# Fitting a nanobody to ammonia monooxygenase

This site on ammonia monooxygenase posed a mixed chemical problem: aromatic rings, charged side chains and polar backbone groups lay close together, and a nanobody had to accommodate them all.

Target sequence: MSEIKTVGACLGQGAEGSIWFFCPGCKGPHSIKVNSPNTPGPNWGYNGNPDSPTFTPSVLTTGFEHVTEEEHATLMAGGHVEPRPFVCHSFVTEGRIQYLSDSTHALAGQTVDLPDWETSWESW

Starting nanobody: QLQLVESGGGLVQAGGSMRLSCAASGTGKIYVMGWHRQAPGKQRELVAKIYGSSTYYDDSVKGRFTISRDNTKNTVYLQMNSLKVEDTAVYYCAAVTDDPNVPRYWGQGTQVTVSS

Modelled complex:
């Protein structure tokens, strides 16, 4: 398994240019690639400040909400459950995360400070 | 894309043992694998995770559950001993990768039922 090393108040660093932060909206970590033109996938601009990071462009994360107890029972009985989409769309600027209104979580449209990486990573 | 498939759940008597498996297939660097559970009428809770050379266990399972991995099969296991009725839940495998679009991958869940 790969490891993430704390590199500042807001960030961890993984392999191959991956940079990690904790998202209060998703209640979990996000990773992006910075300054890594030789790796597959998109790359972000990064101001180089792990205590007050700025990334460009926006960070977009998508997925599905975890199934409820009732939805799981339906699936196990061979039924169909329509997945409930999850969207987290944000700008990270100078150590703050600004959620766009298309985000599906409780912090949509708000701006908050990025939490401490090491504390958040250890407890999630 | 990463896919997680749990197996090994079922019915077991209190005091018994059970081993869950989660096989991961697909692409991406895996940083964390772990198990969450959701008991009837309760919120999903973290049970155990393995990350780097470290492990974490919820206090309710310490000394009874053991998480382990087999890197040759890209698989993690949850060995559950001294099972109690309160361990009854759906158990979900989870993984964290370096995919910027998907913060966490989940399996479909496997039911564990502990009878008295």
């Amino acid at each position: 398994m790969s490891e993430i090393k704390t590199v500042g108040a807001c960030l961890g660093q993984g392999a191959e240019g991956s940079i990690w932060f904790f998202c209060p909206g998703c209640k979990g970590p996000h990773s992006i690639k910075v300054n890594s033109p030789n790796t597959p996938g998109p790359n972000w601009g990064y101001n180089g400040n792990p205590d007050s990071p700025t990334f460009t462009p926006s960070v977009l994360t998508t997925g599905f909400e975890h199934v409820t107890e009732e939805e799981h029972a339906t699936l196990m009985a061979g039924g169909h459950v329509e997945p409930r989409p999850f969207v987290c769309h944000s700008f990270v600027t100078e150590g703050r995360i600004q959620y766009l209104s298309d985000s599906t979580h409780a912090l949509a449209g708000q701006t908050v400070d990025l939490p401490d990486w090491e504390t958040s990573w250890e407890s999630w | 894309q990463l896919q997680l498939v749990e197996s090994g759940g079922g019915l077991v008597q209190a005091g018994g043992s059970m081993r869950l498996s989660c096989a991961a297939s697909g692409t991406g660097k895996i940083y964390v694998m772990g198990w969450h559970r959701q008991a009837p009428g309760k919120q999903r809770e973290l049970v155990a995770k393995i990350y780097g050379s470290s492990t974490y266990y919820d206090d309710s399972v310490k000394g009874r559950f053991t998480i382990s991995r087999d890197n040759t099969k890209n698989t993690v296991y949850l060995q559950m001993n001294s099972l109690k009725v309160e361990d009854t839940a759906v158990y979900y495998c989870a993984a964290v990768t370096d995919d910027p679009n998907v913060p966490r991958y989940w399996g479909q869940g496997t039911q564990v039922t502990v009878s008295s």

All structures and binding outcomes here were predicted by computer, not measured. Residues were numbered sequentially along each chain, not by an antibody scheme. Each round changed the template, meaning the best nanobody so far, in its binding loops (CDR1 to CDR3).

## Round 1: Tyr51 to Lys and Pro100 to Asp

Changing Tyr51 to Lys and Pro100 to Asp greatly improved predicted binding. In CDR2, Tyr51 had only grazed the target, whereas lysine hydrogen-bonded to the backbone of target Trp121 and Trp124. In CDR3, proline had rested against target Ile32 and Trp44; aspartate instead hydrogen-bonded to His30, Ser31 and Thr61. Either set of polar contacts could have helped, and both changes entered the template.

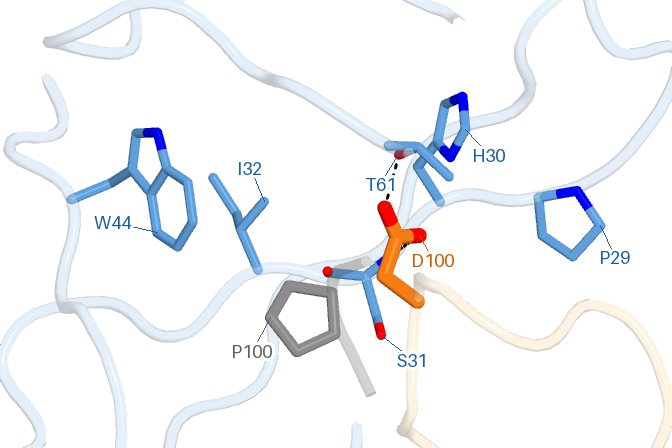
Pro100 to Asp near target His30, Ser31 and Thr61, with the old side chain gray, the new orange and target residues blue. Here and below, any dashes link polar atoms that lie close in one sampled model; a bond that most other predictions lack is treated as absent in the text.

## Round 2: Asp100 to Glu and Asn101 to Tyr

With Asp100 to Glu and Asn101 to Tyr, the binder was predicted to bind less readily. The longer glutamate lay against target Ile32 and Trp44 without aspartate's hydrogen bonds, a plausible cost. Tyr101 met target Pro42 and still bonded to the Thr62 backbone.

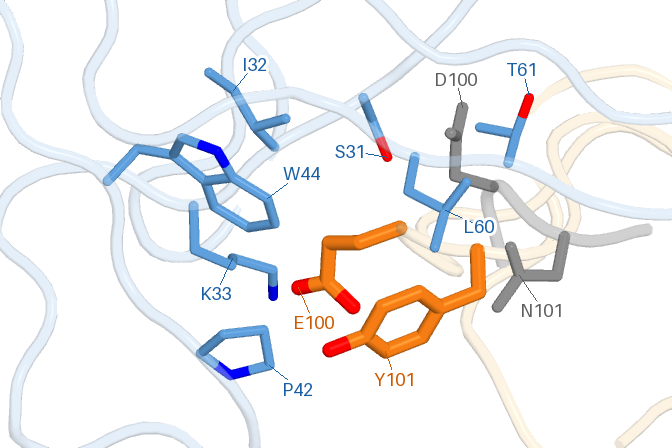
Asp100 to Glu and Asn101 to Tyr near target Ile32, Pro42 and Trp44.

## Round 3: Tyr31 to Phe and Asp98 to Pro

Tyr31 to Phe with Asp98 to Pro was likely a major setback. No reliable complex emerged. In the template, Tyr31 of CDR1 nestled among target Ser2, Glu3, Ile4, Gly14 and Trp20 and hydrogen-bonded to the Ala15 backbone. Asp98 of CDR3 paired with target Lys33 and bonded through its backbone to Ser31. Phenylalanine removed a hydroxyl, and proline both a charge and a backbone NH.

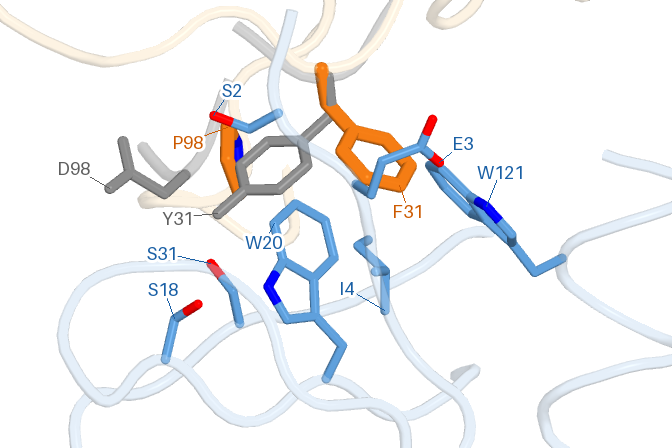
Tyr31 to Phe and Asp98 to Pro, overlaid on the template pose, near target Trp20 and Ser31.

## Round 4: Ile50 to Val

The Ile50 to Val variant underperformed the template in the predictions. Both CDR2 side chains touched target Met1, so the contacts offered no clear explanation, although the smaller valine may have fitted less snugly.

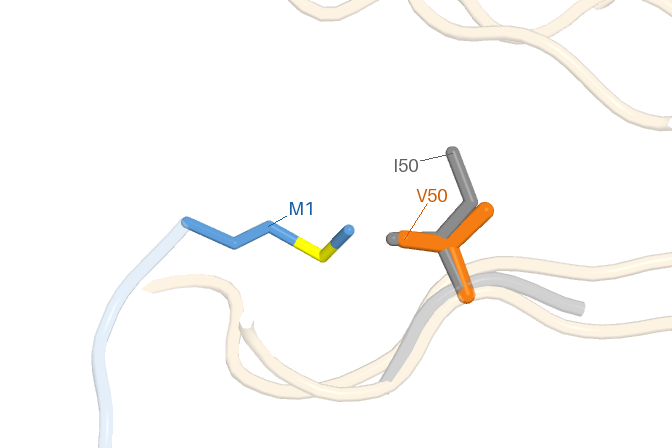
Ile50 to Val beside target Met1.

## Round 5: Pro103 to Ser and Arg104 to Glu

The modeled complex suggested that Pro103 to Ser with Arg104 to Glu tightened binding. Local contacts in CDR3 explained little: position 103 stayed peripheral, and glutamate lay against target Trp124 as arginine had. Elsewhere, framework Gly41 and Arg44 gained hydrogen bonds to target Glu69 and His66, while Asp100 lost hold of target His30. Both changes were carried forward.

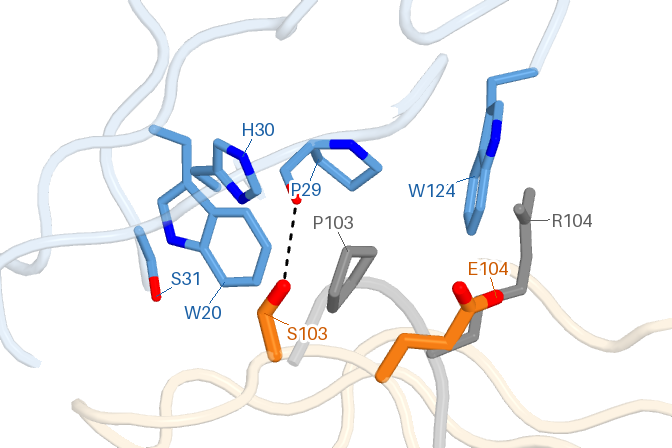
Pro103 to Ser and Arg104 to Glu near target His30 and Trp124, with the old binder overlaid on the new pose.

## Round 6: Tyr31 to Trp and Lys51 to Tyr

Changing Tyr31 to Trp and Lys51 to Tyr sharply worsened predicted binding. The binder could not be placed with confidence. Tryptophan may have crowded the tyrosine's niche, and position 51 lost the amine suited to the backbone of target Trp121.

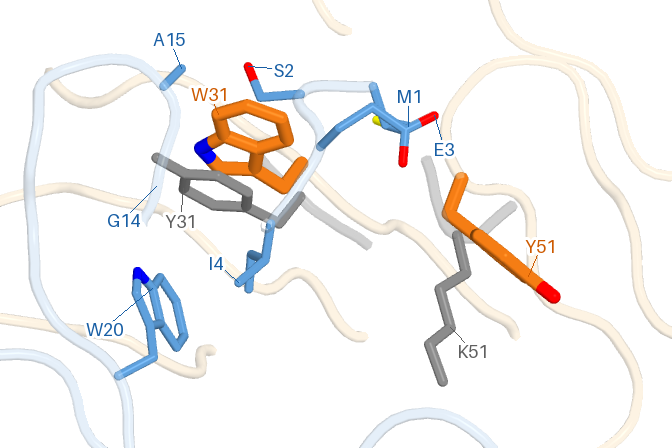
Tyr31 to Trp and Lys51 to Tyr, overlaid on the template pose, near target Ile4 and Trp20.

## Round 7: Tyr31 to Asp and Asp100 to Pro

With Tyr31 to Asp and Asp100 to Pro, the binder was expected to bind far less readily. Its placement was uncertain. A small charged group was presumably a poor substitute for a ring packed against target Ile4 and Trp20. Asp100, which in this template rested on target Pro42, could also have mattered.

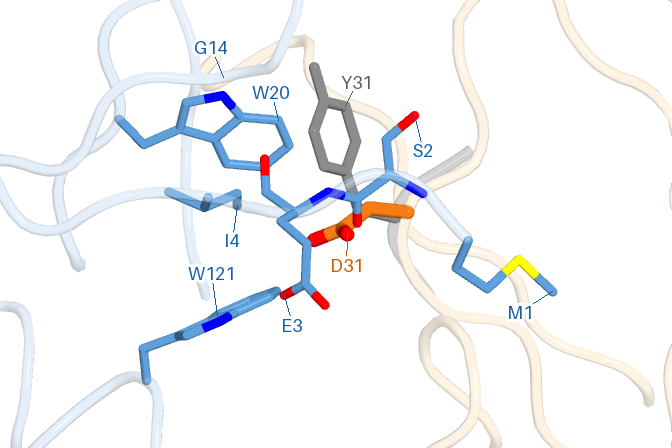
Tyr31 to Asp, overlaid on the template pose, near target Ile4, Gly14 and Trp20.

## Round 8: Asp100 to Thr

Asp100 to Thr was likely an improvement. In place of aspartate's contact with target Pro42, threonine packed against Ser31 and Trp44, hydrogen-bonded to the Ser31 backbone and used its own backbone to bond with Thr61. Having both a hydroxyl and a methyl probably suited this partly polar, partly aromatic patch. Thr100 joined the template.

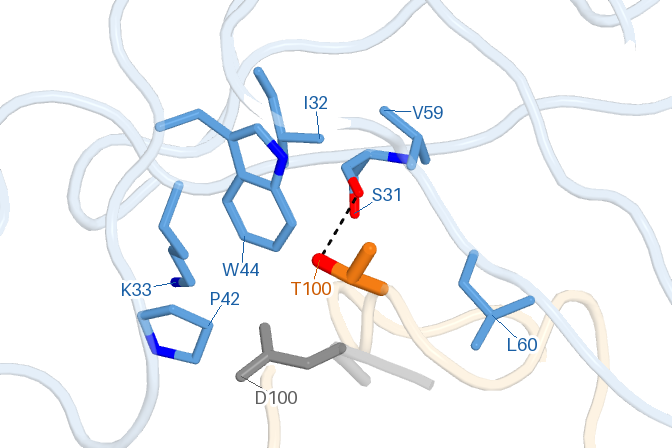
Asp100 to Thr near target Ser31, Pro42 and Trp44.

## Round 9: Asp99 to Leu

The Asp99 to Leu variant fell short of the template in predicted binding. Either residue merely brushed target Ser31, suggesting an indirect effect: Thr100 lost its bond to that serine's backbone, and Lys29 its packing against target Glu16.

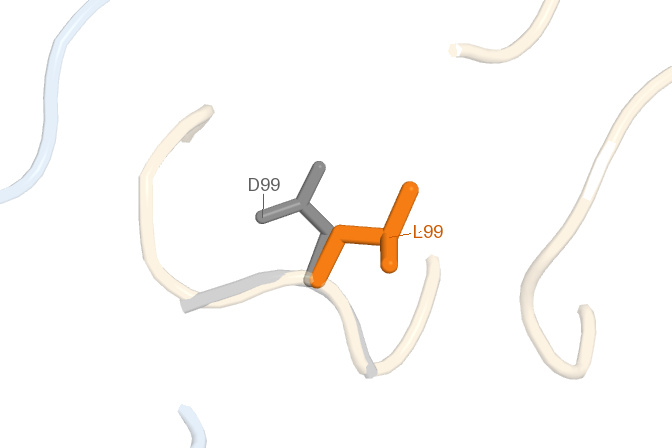
Asp99 to Leu, with no target residue near enough to draw.

## Round 10: Lys29 to Asp

Modeling suggested that Lys29 to Asp loosened binding. This CDR1 lysine had lain along target Ala15 and Glu16, forming a salt bridge with the latter. Aspartate put two negative charges close together, probably turning attraction into repulsion.

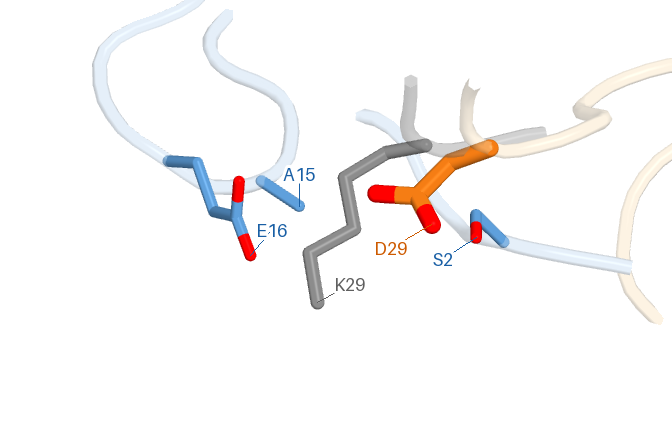
Lys29 to Asp near target Ala15 and Glu16.

## Round 11: Tyr31 to Trp and Ile50 to Met

Changing Tyr31 to Trp and Ile50 to Met made predicted binding much worse. No dependable pose resulted. Tryptophan added bulk and lacked the hydroxyl of Tyr31, which here bonded to target Ala15 and Ser18. Methionine's effect beside target Met1 could not be separated out.

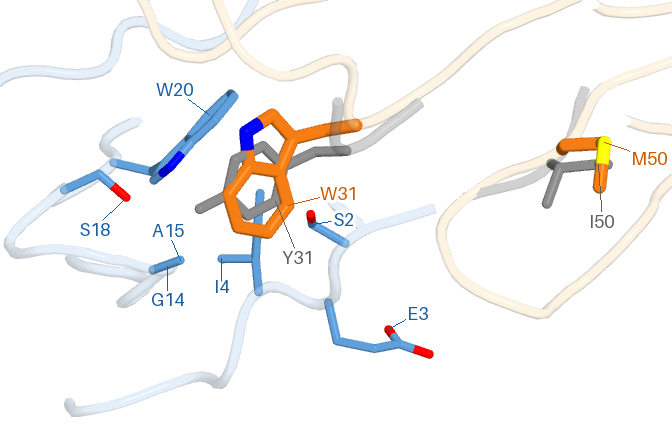
Tyr31 to Trp and Ile50 to Met near target Ala15, Ser18 and Trp20.

## Round 12: Lys51 to Asn and Thr97 to Arg

With Lys51 to Asn and Thr97 to Arg, the binder was predicted to engage far less readily. Lysine had reached the backbone of target Trp121, Glu122 and Trp124; the shorter, neutral asparagine bonded to the Ile4 backbone instead. Binder Ser53 also lost its bonds to target Glu3. Position 97 remained marginal, pointing to asparagine without excluding arginine.

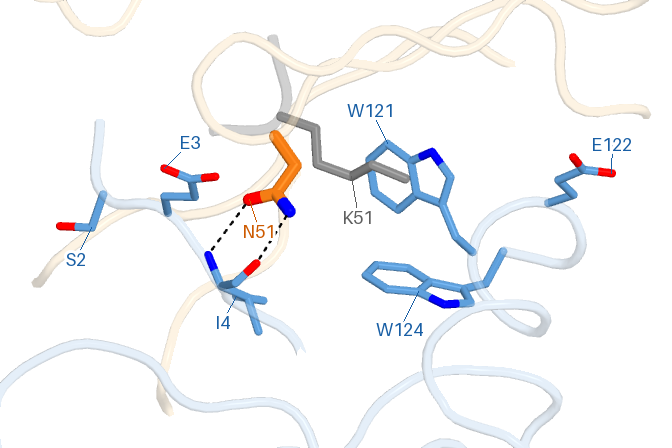
Lys51 to Asn near target Ile4, Trp121, Glu122 and Trp124.

## Round 13: Tyr31 to His and Ser53 to Phe

Tyr31 to His with Ser53 to Phe was likely a large step backward. Histidine still touched target Ser2, Ile4 and Trp20 but did not bond to Ala15 or Ser18. In CDR2, phenylalanine traded serine's hydrogen bonds with target Glu3 for packing against Met1 and Glu3. Both polar losses may have contributed.

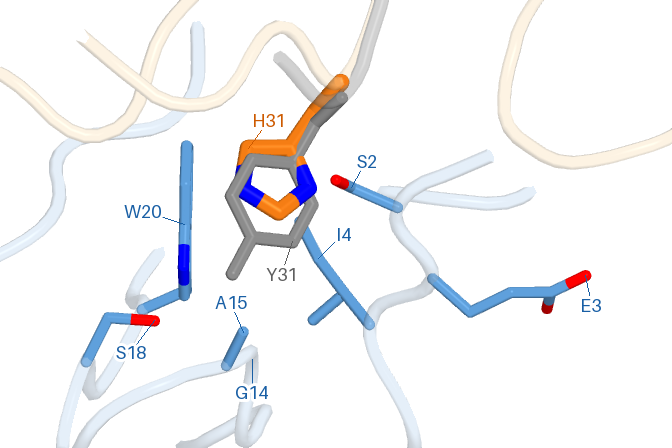
Tyr31 to His near target Ile4, Ala15, Ser18 and Trp20.

## Round 14: Lys29 to Ile and Thr100 to Pro

The variant combining Lys29 to Ile and Thr100 to Pro performed about like the template in the predictions and was not adopted. Isoleucine touched target Glu16 without a salt bridge. Proline lost target Ser31 but kept Trp44 and Thr61, while binder Asn101 gained a possibly compensating bond to the backbone of target Leu60.

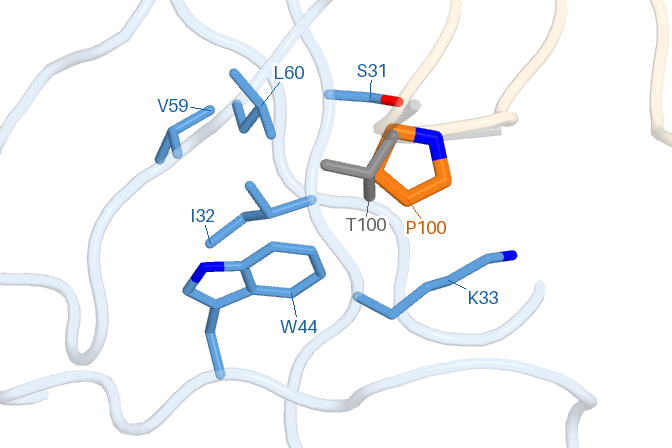
Thr100 to Pro near target Ser31, Trp44 and Leu60.

## Round 15: Val32 to Arg

The modeled complex indicated that Val32 to Arg greatly weakened binding. This CDR1 valine had sat against target Trp121 and Trp124. Arginine bonded to the Trp124 backbone but left Trp121, and binder Tyr31 and Ser53 lost hydrogen bonds to target Ser18 and Glu3. The long, charged chain apparently unsettled its surroundings.

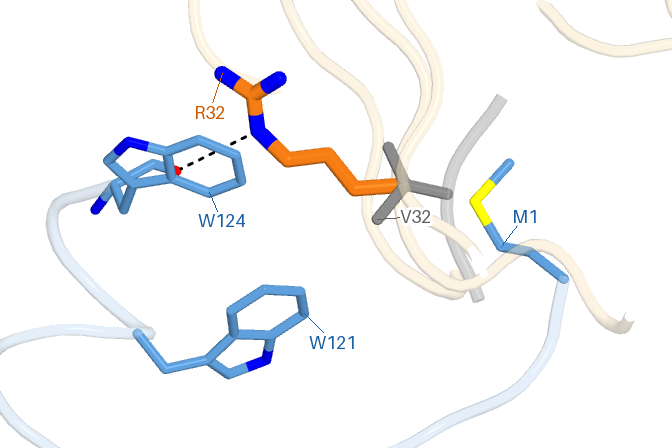
Val32 to Arg near target Trp121 and Trp124.

## Round 16: Tyr31 to Phe and Asp98 to Arg

Changing Tyr31 to Phe and Asp98 to Arg severely reduced predicted binding. Without a trustworthy pose, two causes remained plausible: the missing hydroxyl near target Ala15 and Ser18, and a positive charge replacing the partner of target Lys33.

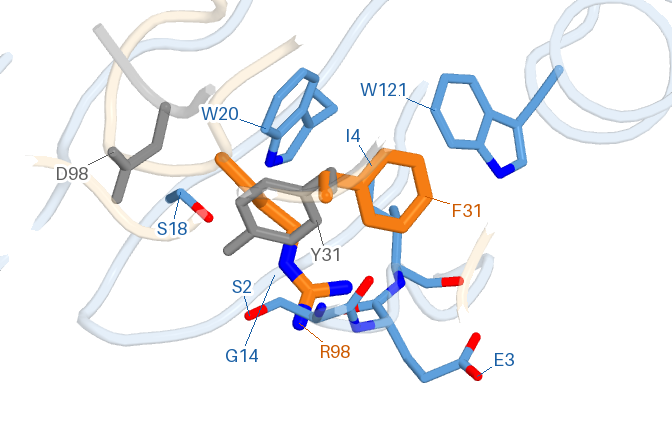
Tyr31 to Phe and Asp98 to Arg, overlaid on the template pose, near target Ser18, Trp20 and Ser31.

## Round 17: Ser103 to Thr

Ser103 to Thr was likely a wash. Serine had only skimmed the surface, whereas threonine packed against target Thr61 and Phe86 and formed a backbone hydrogen bond with Thr62. The added contacts brought no evident advantage, and Ser103 stayed.

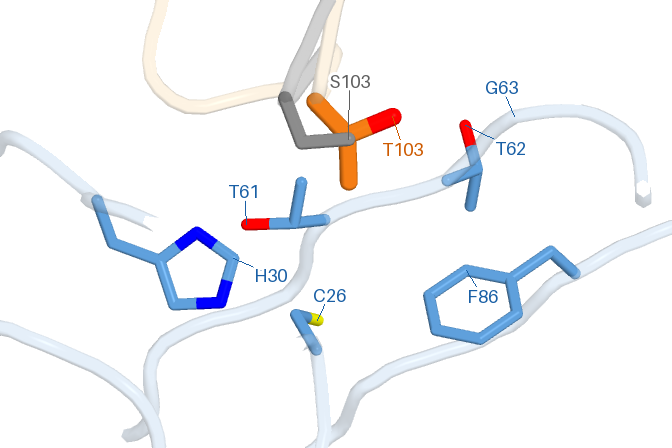
Ser103 to Thr near target Thr61, Thr62 and Phe86.

## What the target asked of a binder

The best design was the template from round 8, carrying Tyr51 to Lys, Pro100 to Thr, Pro103 to Ser and Arg104 to Glu. Its interface was confidently modeled, and its predicted binding far exceeded that of the start.

Final nanobody: QLQLVESGGGLVQAGGSMRLSCAASGTGKIYVMGWHRQAPGKQRELVAKIKGSSTYYDDSVKGRFTISRDNTKNTVYLQMNSLKVEDTAVYYCAAVTDDTNVSEYWGQGTQVTVSS

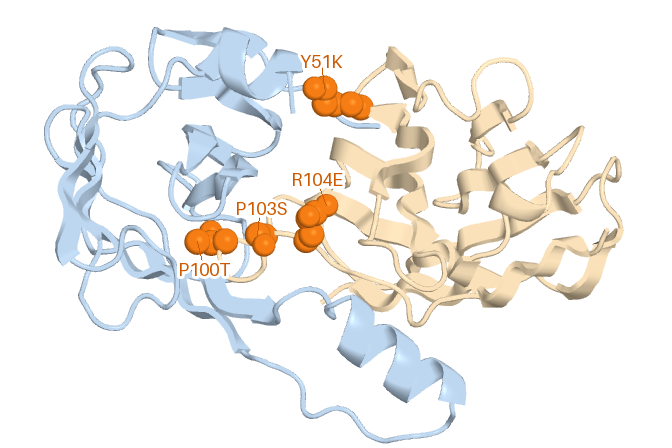
The final complex, with the target pale blue, the binder pale orange and side chains differing from the start as orange spheres.

In CDR1, the predictions favored tyrosine at 31, with its ring against target Trp20 and its hydroxyl available to Ala15 and Ser18. Every variant replacing it fared far worse, although each carried a second change. They also favored compact, nonpolar Val32 against target Trp121 and Trp124, and Lys29 opposite target Glu16, though isoleucine was tolerated there alongside Pro100.

In CDR2, they preferred isoleucine over valine at 50. Paired changes supported a long, positive Lys51 reaching the target's C-terminal backbone and a small, polar Ser53 facing target Glu3. In CDR3, similarly paired evidence supported acidic Asp98 opposite target Lys33, while threonine alone outranked aspartate at 100.

The predictions disfavored an acid at 29, arginine at 32 and leucine at 99, the last showing that even a residue on the fringe of the interface could matter.